# Designing a minibinder against a YmaF family protein

The surface this binder covers is a stretch of β-strands, with neighboring loops, on a YmaF family protein from the Terrabacteria group. It mixes hydrophobic side chains with polar and charged ones. Nothing here is measured: the structures and binding outcomes all come from computational prediction.

Target, possibly one domain of the protein: MKKRTFSKVTKCRRAQRHDHEFEGSTKLAEEGDDRHNHRFAGVSGPAIKRGSSHVHEIDLTRTDFFGHFHQLKKITTGPAIKVGNGKHVHFVKGATTLADGHVHQFNFATLIDSPLT

Starting binder, 93 residues: SLIALFRRYAANPEEFLESYYEDDAGAKLAAAFNMLKDRDPEEAKRHLERLLAAAEKRPDAKDARMLLREMLENVEDTIAEMRRERRRRMASG

Folding the sequences together gives this model.
């Protein structure tokens, strides 16, 4: 039986032991003087197996303010795309939560994977 | 800067492809892409088309082709959205 804290595991696969930082801007929304976008940054959840590859969930990520804010909530990334030296990225496309009567679309690439340990 | 790096690779696609694994050129391009696509998606599209055309000629460039195709699709969607929004603004006055 494990006697250690839950912050440590005895066995872990590589895909379960990494996440990705990300940053970007939403696309523009609204019109006239109200036309704007939002900036965001965050860290994905851990790898989730999907077929022969994996994806990540991006959740609870708040944008910056323009009199209001939105969230990236329960967004699933695309699959891993290799970028050299054993590193990979994921592409992310979706819409923010509704706030101030509108949503923003987004599409961006994550940064490379970073190990949790 | 990262945008200058993107432009350099577009001007010299073989440099990008030869550096893809050893010098992390793929990772560097991905980072630069996020910045350039928001600033100038039409320029990003032109650069990606040049890079992809070169990558399609090299049998060993499968990962680079996958990366470039995703980037190009992403930027095409951005351009299409911008064009739709411009048309809506013109129609509403």
């Amino acid at each position: 039986m494990k006697k250690r804290t839950f912050s440590k595991v005895t066995k872990c696969r590589r895909a379960q032991r990494h996440d990705h930082e990300f940053e970007g801007s939403t696309k523009l929304a609204e019109e006239g003087d109200d036309r704007h976008n939002h900036r965001f940054a965050g860290v994905s959840g851990p790898a989730i197996k999907r077929g022969s590859s994996h994806v990540h969930e991006i959740d609870l990520t708040r944008t910056d303010f323009f009199g209001h804010f939105h969230q990236l909530k329960k967004i699933t990334t695309g699959p891993a795309i290799k970028v050299g030296n054993g590193k990979h990225v994921h592409f992310v496309k979706g819409a923010t939560t509704l706030a101030d009567g509108h949503v923003h679309q987004f599409n961006f690439a994550t940064l490379i994977d970073s190990p949790l340990t | 800067s990262l945008i200058a790096l993107f432009r350099r690779y577009a001007a010299n696609p073989e440099e990008f492809l030869e550096s893809y694994y050893e010098d992390d050129a793929g990772a560097k391009l991905a980072a630069a892409f996020n910045m350039l696509k928001d600033r100038d998606p039409e320029e990003a599209k032109r650069h990606l088309e040049r890079l992809l055309a070169a990558a399609e000629k090299r049998p060993d460039a499968k990962d680079a082709r996958m990366l470039l195709r995703e980037m190009l699709e992403n930027v095409e969607d951005t351009i299409a959205e911008m064009r739709r929004e411009r048309r809506r603004r013109m129609a509403s006055g």

At the start, binder helices 2, 3 and 5 meet the target. The binder's L67, E70, M71 and F33 cover a hydrophobic patch formed by target I81, V83 and F91, while its N34, K37 and N74 hydrogen-bond to the strand carrying target N107 and A109. Each step changes the binder and is compared with the working design, meaning the best one so far.

## Step 1: D24E + L67F

Predicted binding is weaker with D24E + L67F. In helix 3, E24 keeps the aspartate's hydrogen bond to target N85, and in helix 5, F67 covers target I81, V83 and F91 as leucine does. Elsewhere, binder N34 loses its hydrogen bond to the backbone of target A109. The larger side chains may shift the binder, but neither can be blamed individually. Both are dropped.

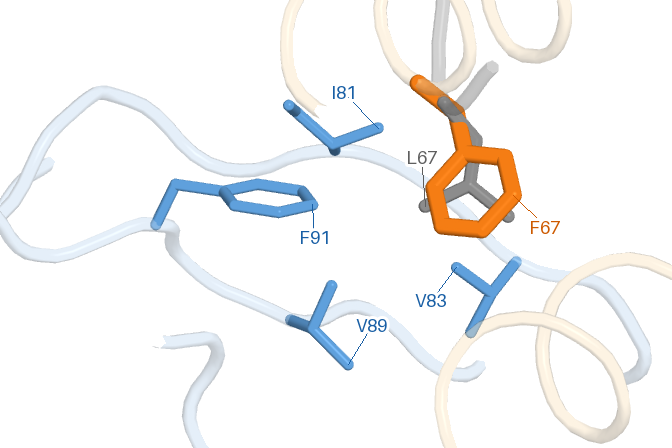
L67F beside target I81, V83, V89 and F91, with the old side chain in gray, the new one in orange and target residues in blue. The close-ups each come from a single predicted structure, whose polar contacts are dashed; the text goes by what most predictions agree on, which may be fewer bonds.

## Step 2: M66Q

M66Q leaves predicted binding essentially unchanged. The methionine in helix 5 only grazes target I81, and glutamine rests against it more fully. A polar amide probably suits this peripheral position about as well as a hydrophobic chain. The working design keeps M66.

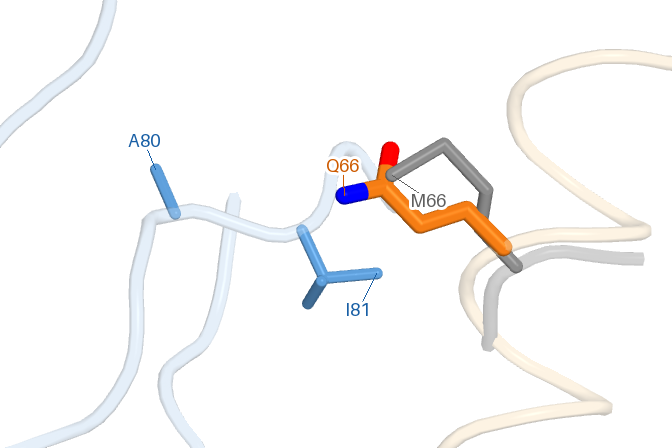
M66Q with target A80 and I81.

## Step 3: A30S

A30S is predicted to be tolerated, with no clear gain. This helix 3 residue trades a faint contact with target V89 for an equally faint one with V83. Binder D77 gains a salt bridge to target K27, while binder N34 loses its hydrogen bond to target A109, and the two may offset each other. Alanine stays.

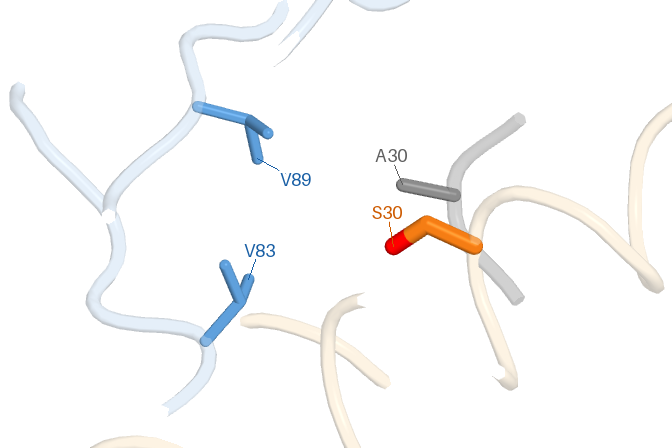
A30S near target V83 and V89.

## Step 4: L67I

With L67I, the design is expected to be a weaker binder. Leucine reaches target I81, V83 and F91, whereas isoleucine misses V83. The two are isomers, but isoleucine branches closer to the backbone, which suggests that shape matters here as well as hydrophobicity. A new contact between binder R88 and target E31 does not make up the difference, and L67 is retained.

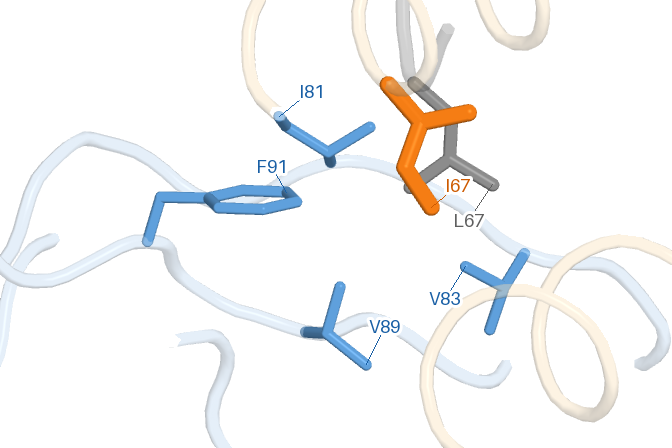
L67I against target I81, V83, V89 and F91.

## Step 5: D63P

D63P is predicted to weaken binding. The aspartate in helix 5 lies against target K82, while proline only brushes K82 and I81. Proline removes a negative charge beside a lysine and restricts the helix backbone, and either could explain the loss. Binder A30 moves against target V89, but the change is not kept.

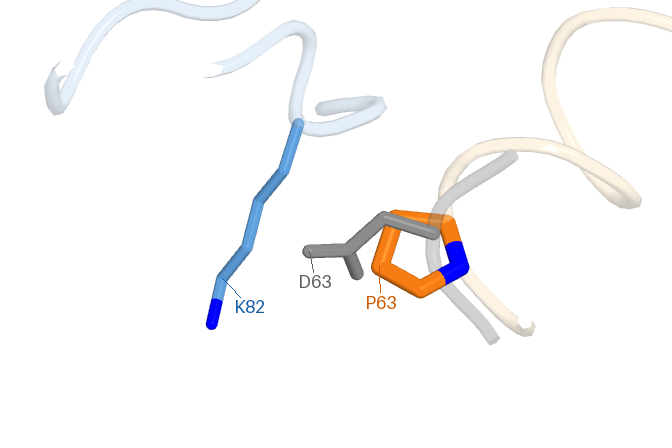
D63P next to target K82.

## Step 6: L67V

Predicted binding is sharply reduced by L67V. The model no longer places the binder reliably, so there are no new contacts to interpret. Valine shares isoleucine's early branching and is shorter, so it plausibly falls short of the target I81, V83 and F91 patch that leucine spans. Leucine remains.

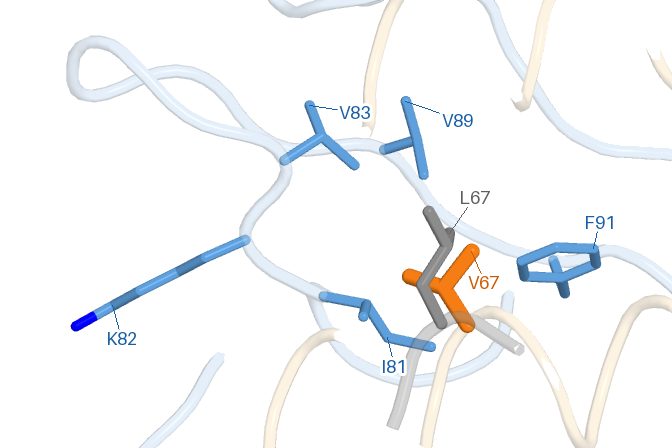
L67V with target I81, K82, V83, V89 and F91.

## Step 7: K37W + S92H

Together, K37W + S92H make little difference to predicted binding. In helix 3, lysine's hydrogen bond to the backbone of target N107 gives way to a tryptophan lying against target K27. At the end of helix 5, H92 skims target E31, where serine has no lasting contact. These contacts may compensate for the lost bond, though the separate effects are unknown. Neither change is adopted.

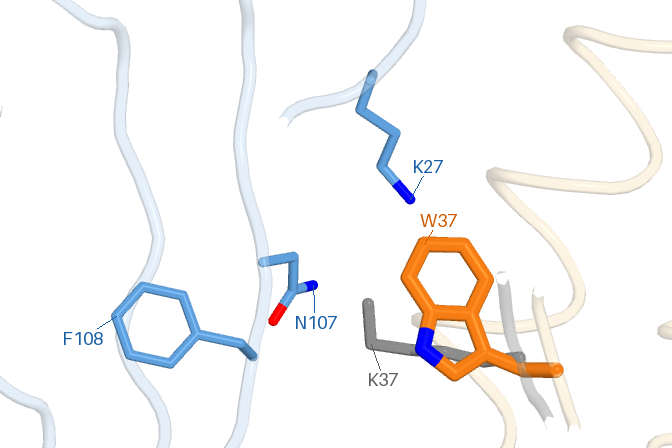
K37W among target K27, N107 and F108.

## Step 8: G26L + D77W

G26L + D77W is predicted to be highly damaging. In helix 3, L26 presses against target V83, which glycine hardly reaches, but neighboring binder A27 loses its own contact with V83. In helix 5, W77 gives up the aspartate's salt bridge to target K93 and finds no stable partner. Crowding, the lost charge pair or both could be responsible. The pair is discarded.

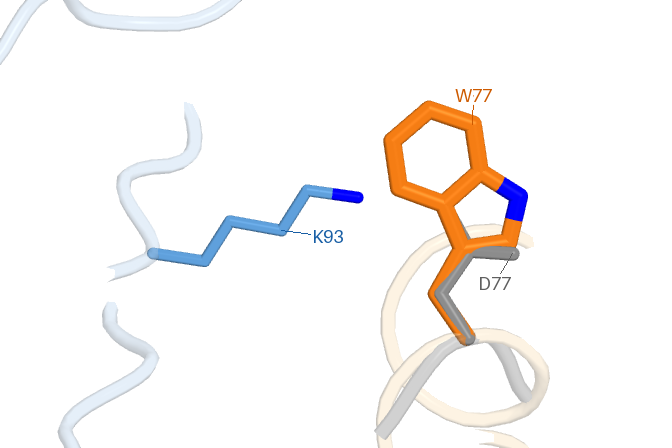
D77W near target K93, with the old binder laid onto the new pose.

## Step 9: N74H

Predicted binding is improved by N74H. The asparagine in helix 5 contacts target N107 and hydrogen-bonds to it. Histidine gives up that bond but stays against N107 and also reaches target F91 and K93. A flat, polar ring seems well suited to this spot, where an aromatic side chain sits beside polar ones. H74 enters the working design.

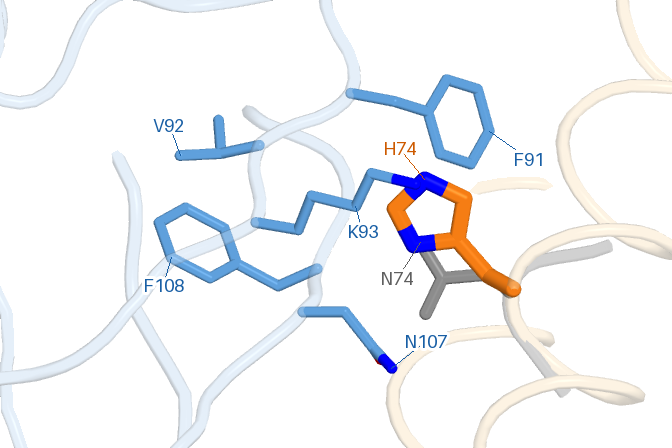
N74H with target F91, V92, K93, N107 and F108.

## Step 10: E70Q + H74N

E70Q + H74N gives what is expected to be a weaker binder. Q70 lies against target I81 and F91 just as glutamate does. Restoring N74 brings back the hydrogen bond to target N107 but forfeits the ring's contacts with F91 and K93, and binder T78 loses a hydrogen bond to target K27. Given step 9, the reversal is the likelier cause. The working design keeps E70 and H74.

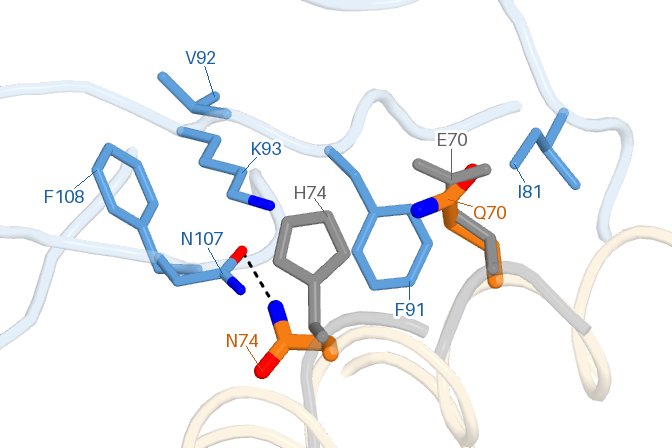
E70Q and H74N with target I81, F91, V92, K93, N107 and F108.

## Step 11: E70Q

With E70Q alone, predicted binding is about the same. Both side chains lie across target I81 and F91, so their similar shape probably counts for more than their charge. This also points to H74N as the source of the loss in step 10. The working design is left as it is.

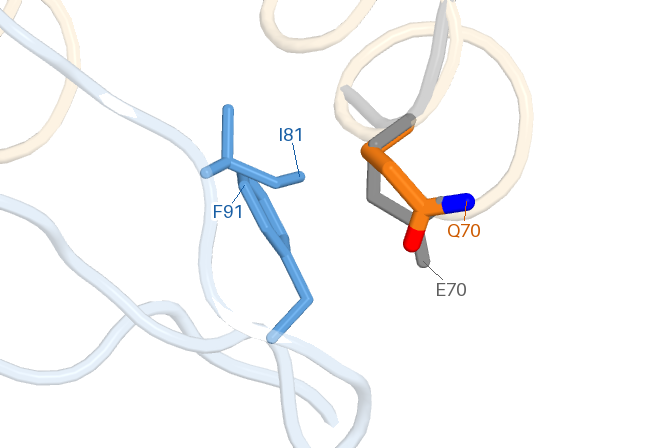
E70Q beside target I81 and F91.

## Step 12: A27H + K37G

Predicted binding is reduced with A27H + K37G. H27 keeps alanine's contact with target V83 and extends to I112. G37 loses everything lysine provides: hydrogen bonds to target N107 and contact with N107 and F108.

Elsewhere, binder N34, D38 and E81 gain contacts with target F108, K27 and Q105 respectively, while binder T78 loses its bond to K27. Removing the lysine and putting flexible glycine in helix 3 could be costly, but H27 may contribute too. Neither is carried forward.

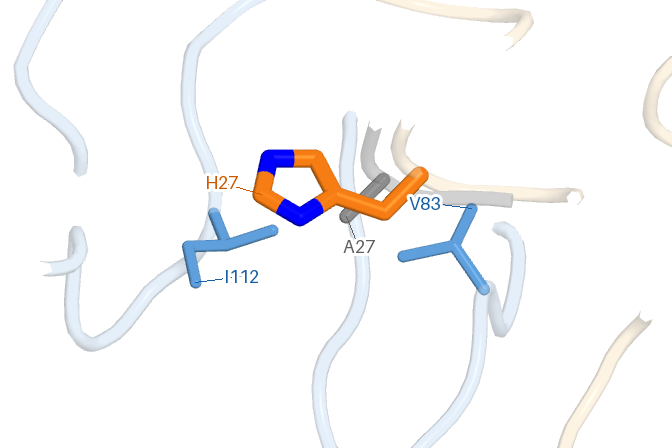
A27H with target V83 and I112.

## Step 13: D23G

D23G is predicted to strengthen binding. The aspartate, in the loop before helix 3, has no persistent target contact, and glycine only skirts target V83, G84 and N85. The larger differences lie elsewhere. Binder Y21 swaps its contact with target G84 for a hydrogen bond between its backbone and that of N85. Binder N34 reaches target F108, binder D38 forms a salt bridge with target K27, and binder A27 leaves target V83.

Glycine allows backbone angles that other residues disfavor, so it may let the loop settle more comfortably. G23 joins H74 in the working design.

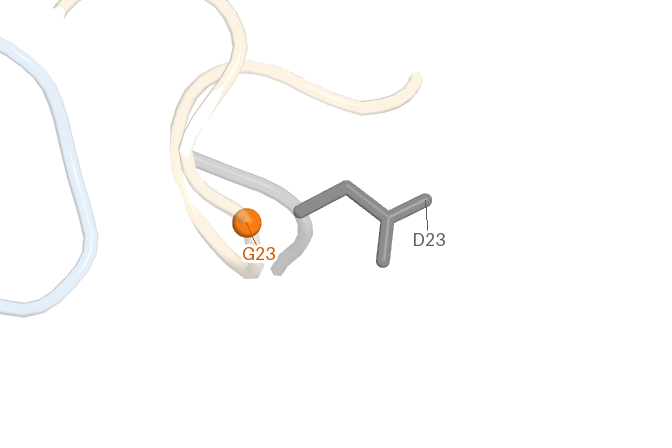
D23G, with no target residue close enough to be drawn.

## Step 14: E70Q + E85Y

Predicted binding is stronger with E70Q + E85Y. Q70 again keeps the contacts with target I81 and F91. Further along helix 5, tyrosine replaces a salt bridge to target R35 with a broader fit against L28, A29 and R35, plus a hydrogen bond to the backbone of E30. Binder H74 also reaches target V92.

Since E70Q alone is neutral in step 11, E85Y probably supplies the gain, with a ring to cover the loop and a hydroxyl able to bond to it. Both changes are carried forward.

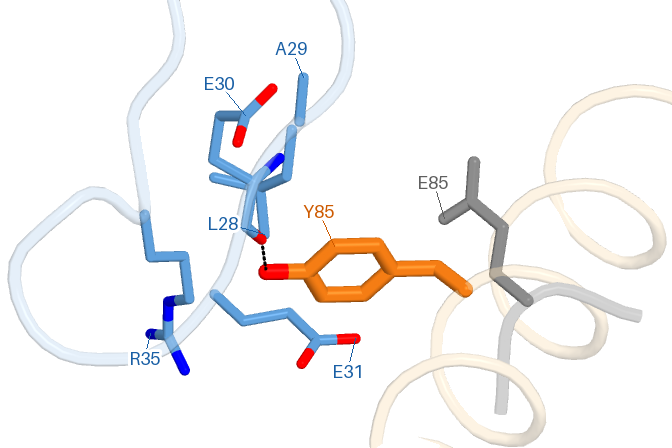
E85Y with target L28, A29, E30, E31 and R35.

## Step 15: T78I

T78I is predicted to be damaging. The threonine in helix 5 hydrogen-bonds to target K27 and N107, whereas isoleucine touches K27 but has no hydroxyl to offer. The salt bridge from binder D38 to K27 also goes, as does the contact between binder H74 and target V92. Although binder Y85 and R88 gain contacts with target E31, the lost polar network appears to matter more. T78 stays.

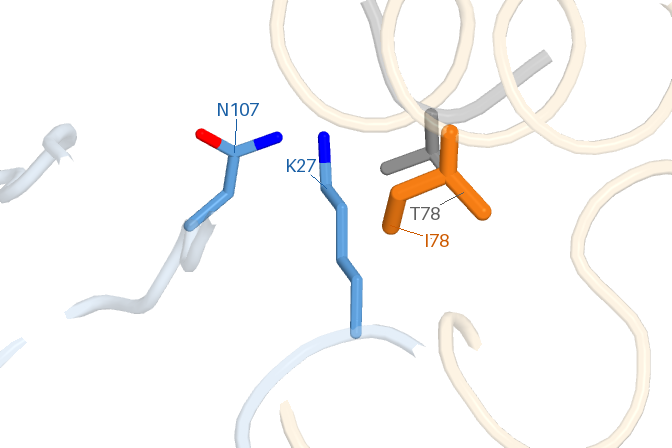
T78I near target K27 and N107.

## Step 16: K37W

On its own, K37W makes predicted binding much weaker. Lysine, despite sitting near the like charge of target K27, lies against target N107 and hydrogen-bonds to its backbone. Tryptophan finds no lasting contact. Binder Y21, D38 and E73 also lose their links to target N85, K27 and K93 respectively, while binder N34 and Y85 gain contacts.

In step 7, tryptophan rests against K27 and is tolerated alongside S92H in an earlier design. Its cost therefore seems to depend on the surrounding residues. K37 is kept.

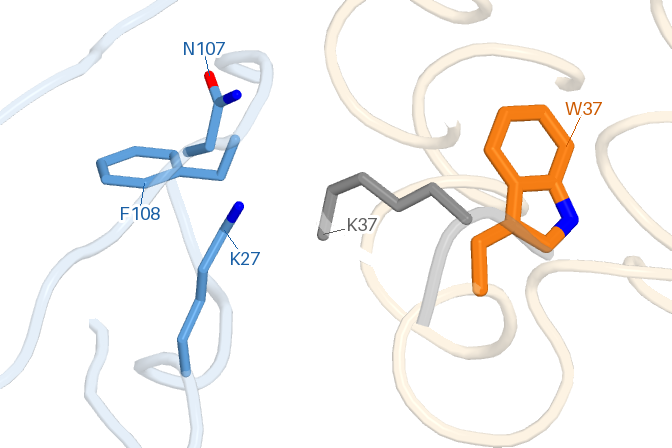
K37W with target K27, N107 and F108.

## The final design

The best design comes from step 14 and carries D23G + E70Q + N74H + E85Y. It is expected to be a much stronger binder than the start, and its interface is modelled with confidence.

Final sequence: SLIALFRRYAANPEEFLESYYEGDAGAKLAAAFNMLKDRDPEEAKRHLERLLAAAEKRPDAKDARMLLRQMLEHVEDTIAEMRRYRRRRMASG

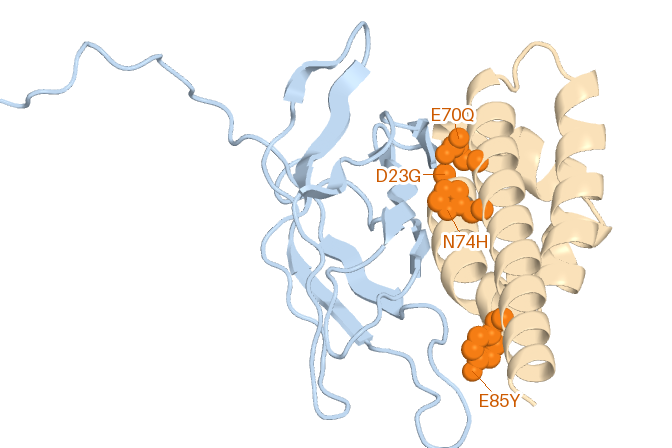
The final complex, with the target in pale blue, the binder in pale orange and side chains that differ from the start as orange spheres.

## What this target wants from a binder

The predictions favor close coverage of target I81, V83 and F91, with leucine at binder position 67 supported by Y20, F33 and M71. Around that patch, position 66 accepts methionine or glutamine, and position 70 glutamate or glutamine. Histidine is preferred at 74, spanning target F91, K93 and N107. Tyrosine at 85 appears to suit the target loop around L28 to R35, and glycine is favored at 23 in the binder's own loop.

The modelled polar contacts are also worth preserving: binder K37 with the backbone of target N107, the binder's T78 hydroxyl with target K27 and N107, and probably binder D77 with target K93.

The predictions disfavor isoleucine and especially valine at binder position 67, proline at 63, isoleucine at 78 and, in the final design, tryptophan at 37. D24E + L67F, G26L + D77W and A27H + K37G are also best avoided, although the evidence is against each pair and does not single out either member.